# Nanobody substitutions against an ASCH domain-containing protein

The target is an ASCH domain-containing protein from the Parcubacteria group.

Target sequence: MKNWTLRFRQVDKKNFEEVRSGLKSTETRAATIKYRPIEVGNTLTFVCGNDRIVKKITAKYHWPNIDAMVKEIPFKQIMPSVDSVEEMKKAYASYPGYTEKIKEYGLLGFKLEGI

Starting nanobody, numbered sequentially along its chain: QVQLQESGGGLVQAGGSLRLSCAASGSVTSNNEFGWYRQAPGKQRELLASILSGGRTNYADSVKDRFTISRDNAKNTVYLQINSLKPEDTAVYYCNSGLIIRGLVTKPYWGQGTQVTVSS

In silico complex, binder last:
């Protein structure tokens, strides 16, 4: 069973807690070559400071864009803290290089379940 | 069910080129995505290039200037053109394929691999 580690900065603790609580049940990444090898059955270990949680991947997705993604997955399962798809798009656009990476490669999604 | 057969490997001198083929048969459609990987002795398998159902391509930084992935949907065949070969490119090259259904990625099928050996 292969494990992948994703690190949150302390300023992103709120996002880490959304994963811990299960409010965020789908992790997403721009589909760069770094994340493409992650597969169903792998585990993701999320780290924030001294805190760690482990989730199992039960489904993998690859969408060409945000609109295709939110047609299939409720946006609250991805970003529980936003109130609309438009707020979600602004959040992705605020991440360095994400607008270009999503346009070029699309989005990967990983459905999370507790171990 | 999908079956994949790689071919086009062999022994080549440094600076040379090869065109690897991945012939797909079975339940393959234009919605299948493909990837090319390689594994050198004692190393982990690494993703080199992928081509999506819509035709978009993605490359590892280590090979993006020398390798080109392409797809012929009529022949259900994906190619990897590998140019300016170096001894460190020596590896078994594998293709894989998965189907994307409304975003959902199916478990991928793998080929048996084709050996590329680059002499100095």
């Amino acid at each position: 069973m292969k494990n992948w580690t994703l690190r949150f900065r302390q300023v992103d603790k709120k996002n880490f807690e959304e994963v811990r609580s299960g409010l965020k049940s789908t992790e997403t990444r721009a589909a760069t070559i770094k994340y493409r090898p992650i597969e169903v059955g792998n585990t993701l270990t999320f780290v924030c400071g001294n805190d760690r949680i482990v989730k199992k991947i039960t489904a993998k997705y690859h969408w060409p864009n945000i609109d295709a993604m939110v047609k299939e997955i409720p946006f609250k399962q991805i970003m529980p803290s936003v109130d609309s798809v438009e707020e979600m798009k602004k959040a992705y656009a605020s991440y360095p290089g994400y607008t270009e990476k999503i346009k070029e490669y699309g989005l990967l999604g990983f459905k999370l379940e507790g171990i | 069910q999908v079956q994949l057969q790689e071919s086009g490997g062999g022994l080549v001198q440094a600076g040379g080129s090869l065109r690897l083929s991945c012939a797909a048969s079975g339940s393959v459609t234009s919605n299948n995505e493909f990837g090319w990987y390689r594994q050198a002795p004692g190393k982990q398998r690494e993703l080199l290039a992928s081509i999506l159902s819509g035709g978009r391509t993605n490359y590892a930084d280590s090979v993006k200037d020398r390798f080109t992935i392409s797809r012929d949907n009529a022949k259900n065949t994906v190619y990897l053109q590998i140019n300016s070969l170096k001894p460190e490119d020596t590896a078994v090259y594998y293709c894989n394929s998965g189907l994307i259904i409304r975003g959902l990625v199916t478990k991928p099928y793998w080929g048996q691999g084709t050996q590329v050996t680059v002499s100095s």

All structures and binding outcomes here are computational predictions, not measurements.

## 1. E33K

Is E33K a neutral change for predicted binding? No, it is strongly detrimental. In the parent, the best design so far, Glu33 of the binder's CDR1 forms a salt bridge with target Arg36. Lysine puts a positive charge where that arginine had a negative partner, which probably explains why the candidate cannot be placed reliably on the target.

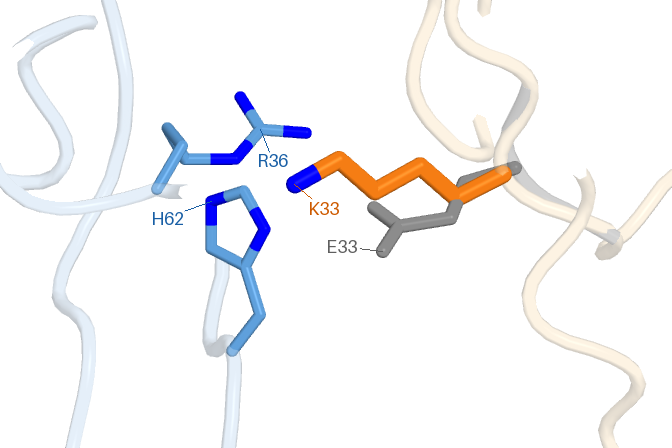
E33K laid onto the parent's pose near target Arg36 and His62, with the old side chain gray, the new one orange and target residues blue. Throughout, dashed lines are the polar contacts of just the one model drawn; the text goes by what most predictions agree on, which may be fewer bonds.

## 2. G103D

In which direction, if any, does G103D move predicted binding? Sharply downward. Gly103 in CDR3 makes a backbone-to-backbone hydrogen bond with target His62, whereas the aspartate candidate has no dependable bound structure. A charged side chain may be hard to accommodate where the two backbones come so close.

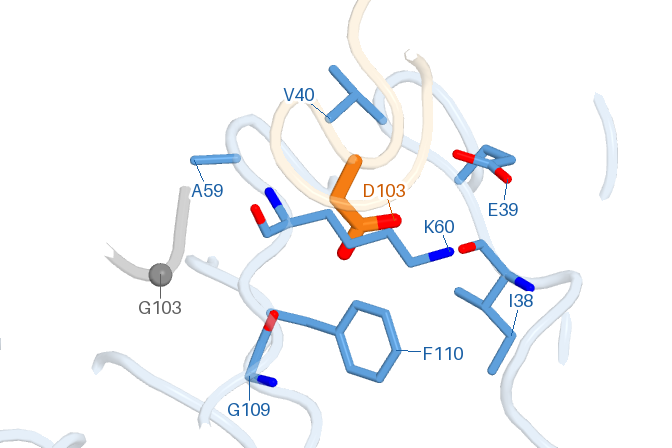
G103D laid onto the parent's pose, with target residues including Glu39, Ala59 and Lys60.

## 3. L104F

Would L104F be a step backward for this binder? Yes, modelled binding worsens greatly. Leu104 in CDR3 rests against target Tyr61. Phenylalanine is also hydrophobic, yet no convincing complex emerges with it. Its rigid, flat ring may fit poorly in a space that suits branched leucine.

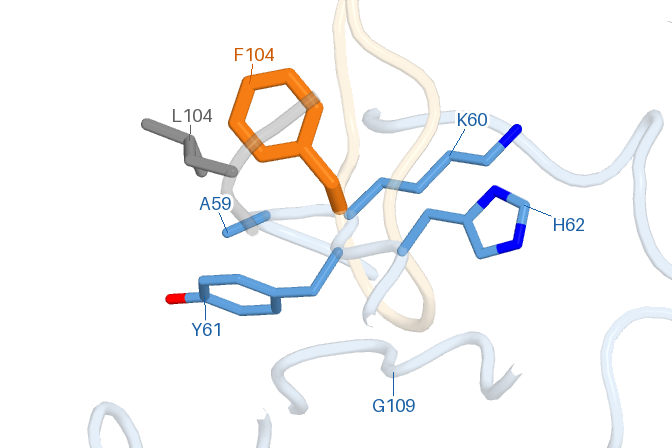
L104F laid onto the parent's pose near target Lys60, Tyr61 and His62.

## 4. L52F

If L52F is introduced, does predicted binding go down? No, it goes up. Leu52 in CDR2 lies against target His62, and phenylalanine keeps that contact while also reaching target Tyr105. The larger ring probably covers this aromatic patch more fully, outweighing the loss of packing between binder Arg56 and target Glu104. This candidate becomes the parent.

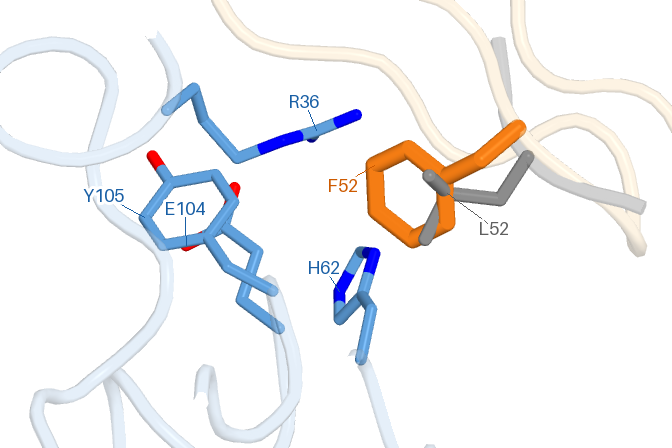
L52F with target Arg36, His62, Glu104 and Tyr105.

## 5. N58M

Is the N58M candidate expected to be a weaker or stronger partner for the target? Weaker, it appears. Asn58 in CDR2 hydrogen-bonds to the backbone of target Ala31 and sits against Ile33 and Tyr105. Methionine keeps the latter contacts and adds target Thr32 and Arg36, but loses the hydrogen bond.

Elsewhere, binder Ser50 gains packing with target Arg36, as does binder Arg56 with target Glu104. The extra touching surface seems a poor trade for a well-placed polar bond.

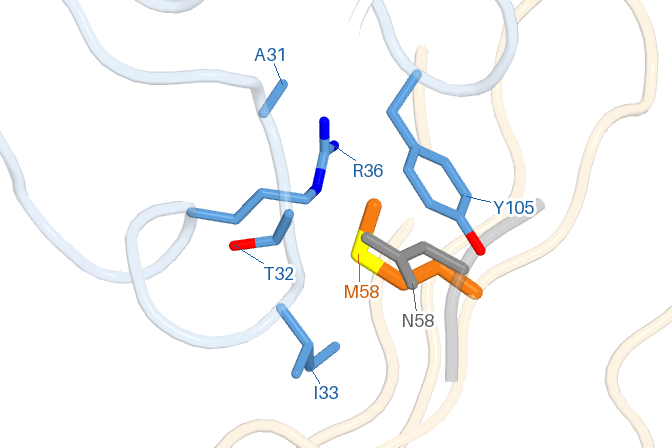
N58M with target Ala31, Thr32, Ile33, Arg36 and Tyr105.

## 6. P108T

Is P108T a gain or a loss for computed binding? Seemingly a loss. Pro108 in CDR3 leans on target Glu39, which threonine only grazes, and binder Val105 loses its contact with target His62. Proline restricts the backbone, so it may help hold the loop in a shape that fits the target.

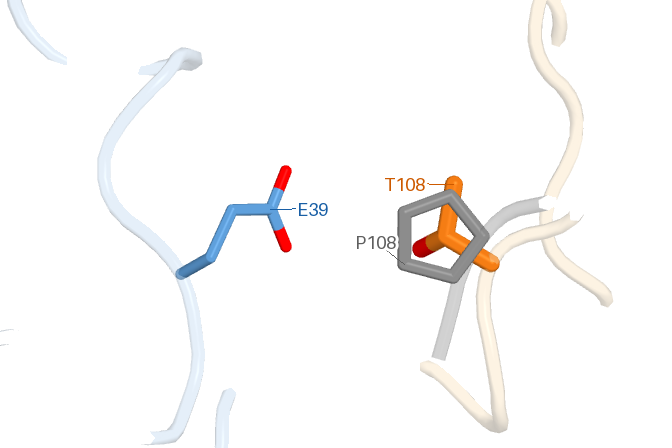
P108T beside target Glu39.

## 7. G103N

Is G103N neutral as far as predicted binding goes? No, it is highly detrimental. Asparagine preserves the CDR3 backbone bond to target His62, touches Trp63 and hydrogen-bonds to Glu72. The only contact lost is between framework Leu47 and target Arg36, so the contacts hardly explain so large a drop. The loop may need a backbone geometry that glycine adopts more easily.

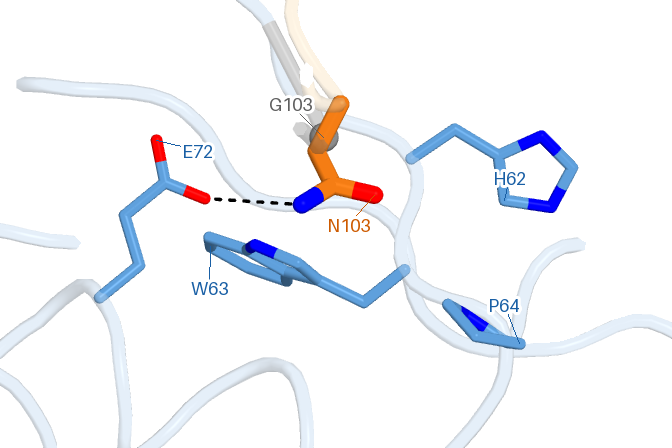
G103N with target His62, Trp63, Pro64 and Glu72.

## 8. R56W

Which way, if at all, does modelled binding move with R56W? Steeply downward. In this parent, Arg56 of CDR2 only skims target Pro64 and the stretch from Ile102 to Gly106. Tryptophan settles against Pro64, Glu104, Tyr105 and Gly106, while binder Phe52 loses touch with Tyr105. The bulky ring may disturb its neighbour, and it removes a positive charge near acidic Glu104.

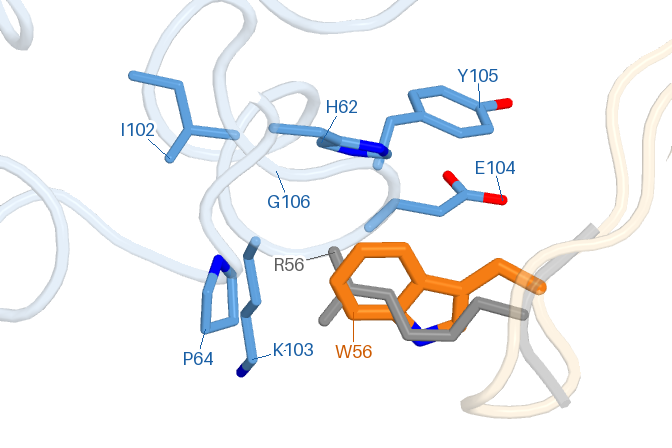
R56W with target residues including Pro64, Glu104, Tyr105 and Gly106.

## 9. G103L

Would G103L set this binder back? Yes, predicted binding becomes far worse. The parent's glycine pairs with the backbone of target His62, but leucine leaves no trustworthy binding arrangement. Acidic, polar and hydrophobic replacements have now all fared badly, which suggests that the absence of a side chain is what suits this CDR3 position.

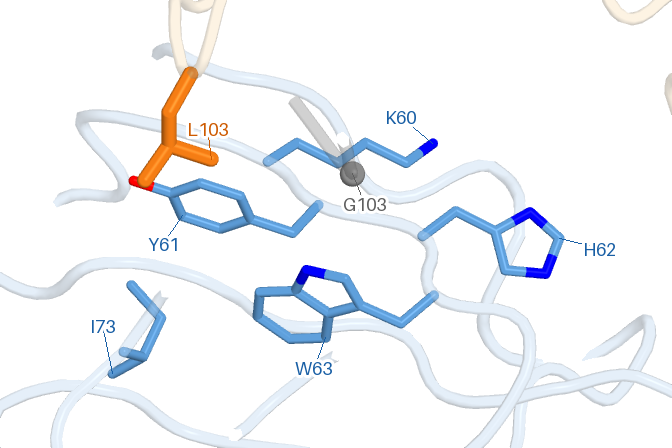
G103L laid onto the parent's pose near target Tyr61, His62, Trp63 and Ile73.

## 10. G98D

Does introducing G98D lower predicted binding? No, it raises it. Gly98 in CDR3 has no consistent target contact, and aspartate just brushes target Lys60. Binder Phe52 exchanges target Tyr105 for Trp63 and Pro64, binder Arg56 gains a hydrogen bond to the Pro64 backbone, and binder Ile100 leaves target His62.

Attraction to Lys60 may help, but the contact is so light that the benefit could instead come from the resettling of CDR2. This candidate, carrying L52F + G98D, becomes the parent.

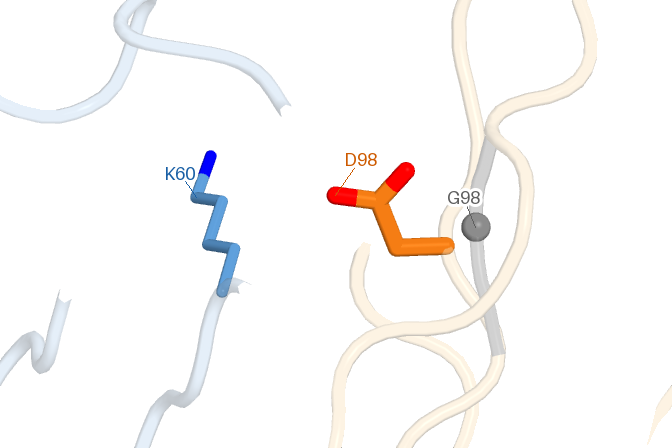
G98D near target Lys60.

## 11. Y59F

Does Y59F make a weaker or stronger partner in the model? Apparently neither. Tyr59 in CDR2 makes only glancing contact with target Ile33, and so does phenylalanine. The hydroxyl seems to contribute little at this edge of the interface. The parent keeps its tyrosine.

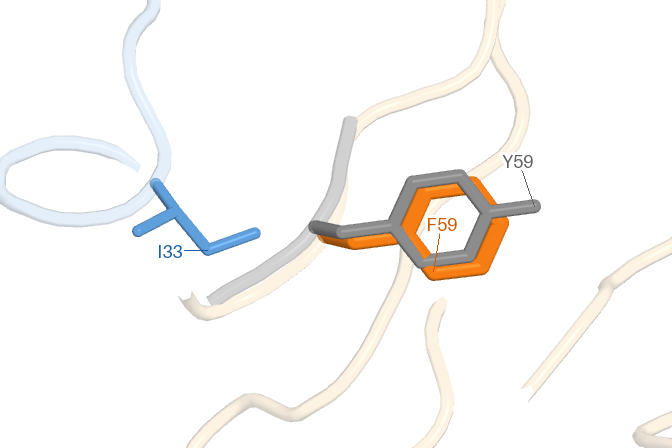
Y59F near target Ile33.

## 12. G103N

On the L52F + G98D parent, is G103N a predicted gain or loss? Seemingly a loss, though a smaller one than before. Asparagine again keeps the backbone bond to target His62 and adds contacts with Trp63 and Glu72. Binder Ile100 and Pro108 regain target His62 and Glu39, respectively.

However, binder Glu33 loses the packing against target Arg36 and the hydrogen bond to His62 that it has in this parent, and Phe52 trades target Trp63 for Tyr105. The new side chain appears to unsettle contacts beyond its own loop.

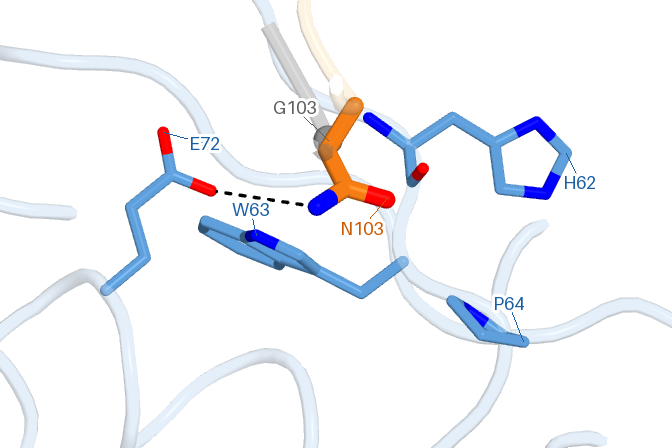
G103N with target His62, Trp63, Pro64 and Glu72.

## 13. N58M

Is N58M neutral for computed binding on the current parent? No, it is detrimental. Methionine again touches target Thr32, Ile33, Arg36 and Tyr105 while giving up the bond to the Ala31 backbone. Binder Glu33 and Leu47 lose their packing against Arg36, and Glu33 loses its bond to target His62.

Gains by binder Phe52, Arg56 and Ile100 do not make up the difference. The same result on both parents points to the value of asparagine's hydrogen bond.

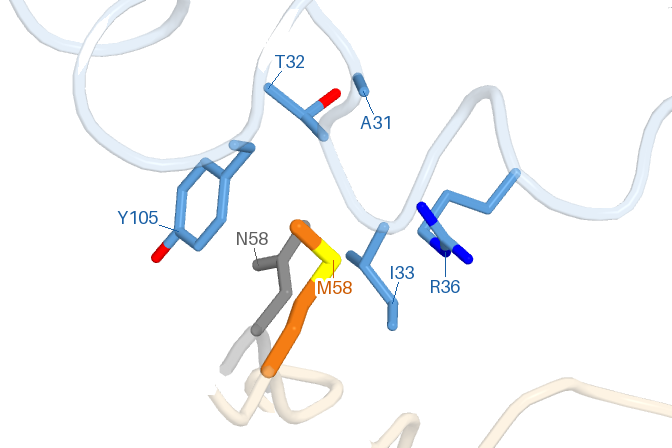
N58M with target Ala31, Thr32, Ile33, Arg36 and Tyr105.

## 14. E33D

In which direction, if any, does E33D shift expected binding? Far downward. Aspartate retains the salt bridge to target Arg36 and the hydrogen bond to His62, but lacks glutamate's packing against Arg36. Binder Phe52 moves from target Trp63 and Pro64 to Tyr105. Binder Arg56 loses its Pro64 backbone bond and gains a salt bridge to Glu104, while Ile100 regains His62.

Charge alone appears insufficient. The shorter side chain may hold its partners only at the cost of a poorer fit for CDR2.

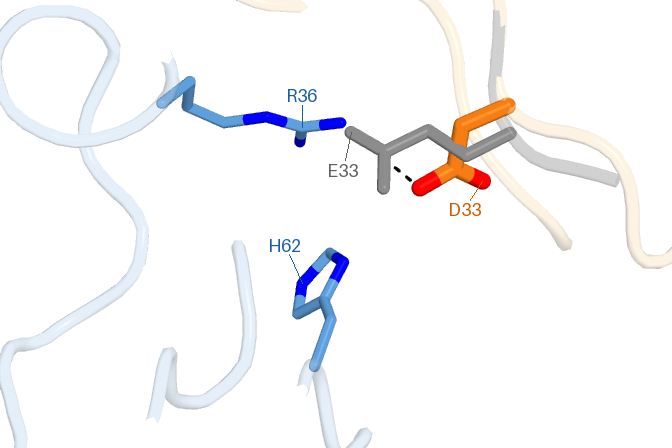
E33D with target Arg36 and His62.

## 15. G103F

Would G103F be a step backward in the predictions? Yes, binding worsens. Phenylalanine keeps the backbone bond to target His62 and spreads over Trp63, Pro64 and Ala68, while binder Ser50, Arg56 and Pro108 gain contacts. Yet binder Glu33 loses both its salt bridge and its packing with target Arg36, and Phe52 loses target Trp63.

This large ring costs less than leucine did on the earlier parent, so size alone is an unlikely explanation. Glycine may simply let the other contacts form together best.

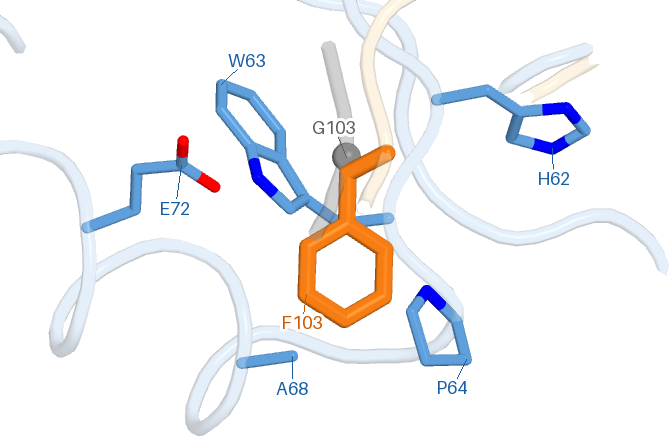
G103F with target His62, Trp63, Pro64, Ala68 and Glu72.

## 16. L104W

With L104W in place, does modelled binding go down? Yes, it drops heavily. Tryptophan still meets target Tyr61, as leucine does, but the nanobody shifts on the target. Binder Glu33 loses its packing against target Arg36, and Phe52 slides from target Trp63 and Pro64 to Tyr105. Accommodating the ring probably pulls the rest of the interface out of line.

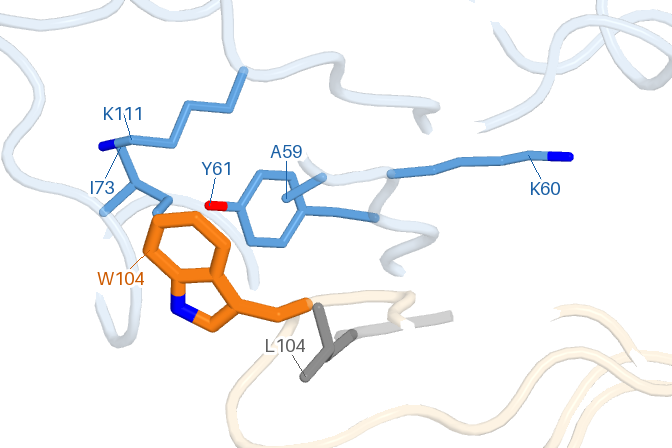
L104W with target residues including Lys60, Tyr61 and Ile73.

## 17. L104D

Is the L104D candidate predicted to be a weaker or stronger partner? Much weaker, it appears. Aspartate replaces the nonpolar surface that CDR3 presents to target Tyr61 with a short, charged group, and no credible complex results. Together with the aromatic substitutions, this suggests that the site needs both leucine's hydrophobicity and its shape.

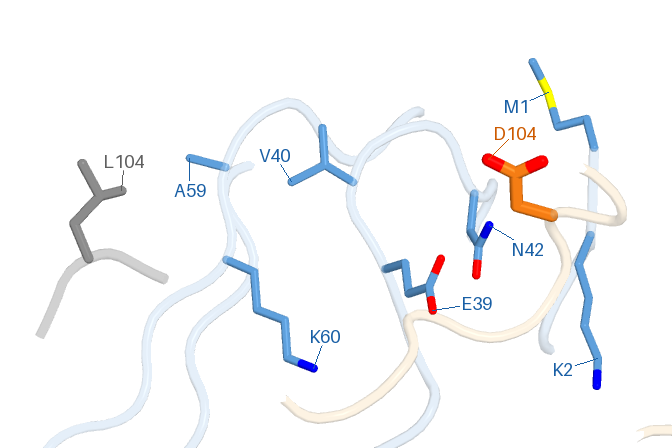
L104D laid onto the parent's pose, with target residues including Lys2, Glu39, Ala59 and Lys60.

## What the predictions favor

The best design carries L52F + G98D. Its predicted binding is far better than that of the starting nanobody, and its interface is modelled with confidence.

Final sequence: QVQLQESGGGLVQAGGSLRLSCAASGSVTSNNEFGWYRQAPGKQRELLASIFSGGRTNYADSVKDRFTISRDNAKNTVYLQINSLKPEDTAVYYCNSDLIIRGLVTKPYWGQGTQVTVSS

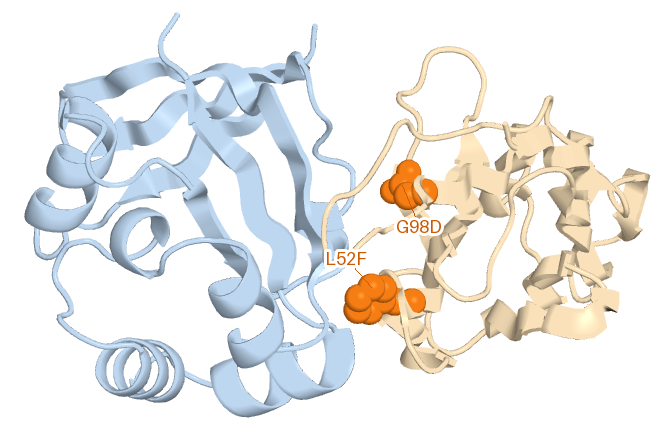
The whole final complex, with the target pale blue, the binder pale orange and the side chains that differ from the start as orange spheres.

The predictions favor a CDR3 that pairs with the target's strand, with binder Gly103 bonding to the His62 backbone and Val105 to the Lys60 backbone. Between them, leucine is the preferred side chain at 104, against target Tyr61. Aspartate is favored over glycine at binder position 98, near target Lys60, and proline over threonine at 108. Binder Arg102 forms a salt bridge with target Glu72, although no substitution tests its importance.

Target Arg36 is best served by an acidic side chain of glutamate's length at binder position 33, with framework Leu47 lying against target Ile33, Arg36 and Pro37. In CDR2, the models favor phenylalanine at 52 over target His62, Trp63 and Pro64, arginine at 56 bonding to the Pro64 and Lys103 backbones, and asparagine at 58 bonding to the Ala31 backbone. Binder position 59 accepts tyrosine or phenylalanine.

The predictions argue against reversing the charge or shortening the side chain at 33, adding any of the tested side chains at 103, placing an aromatic or acidic residue at 104, and swapping the polar residues at 56 and 58 for hydrophobic ones. Extra contacts at one position repeatedly accompany poorer predicted binding, so each substitution is best judged by what happens across the whole interface.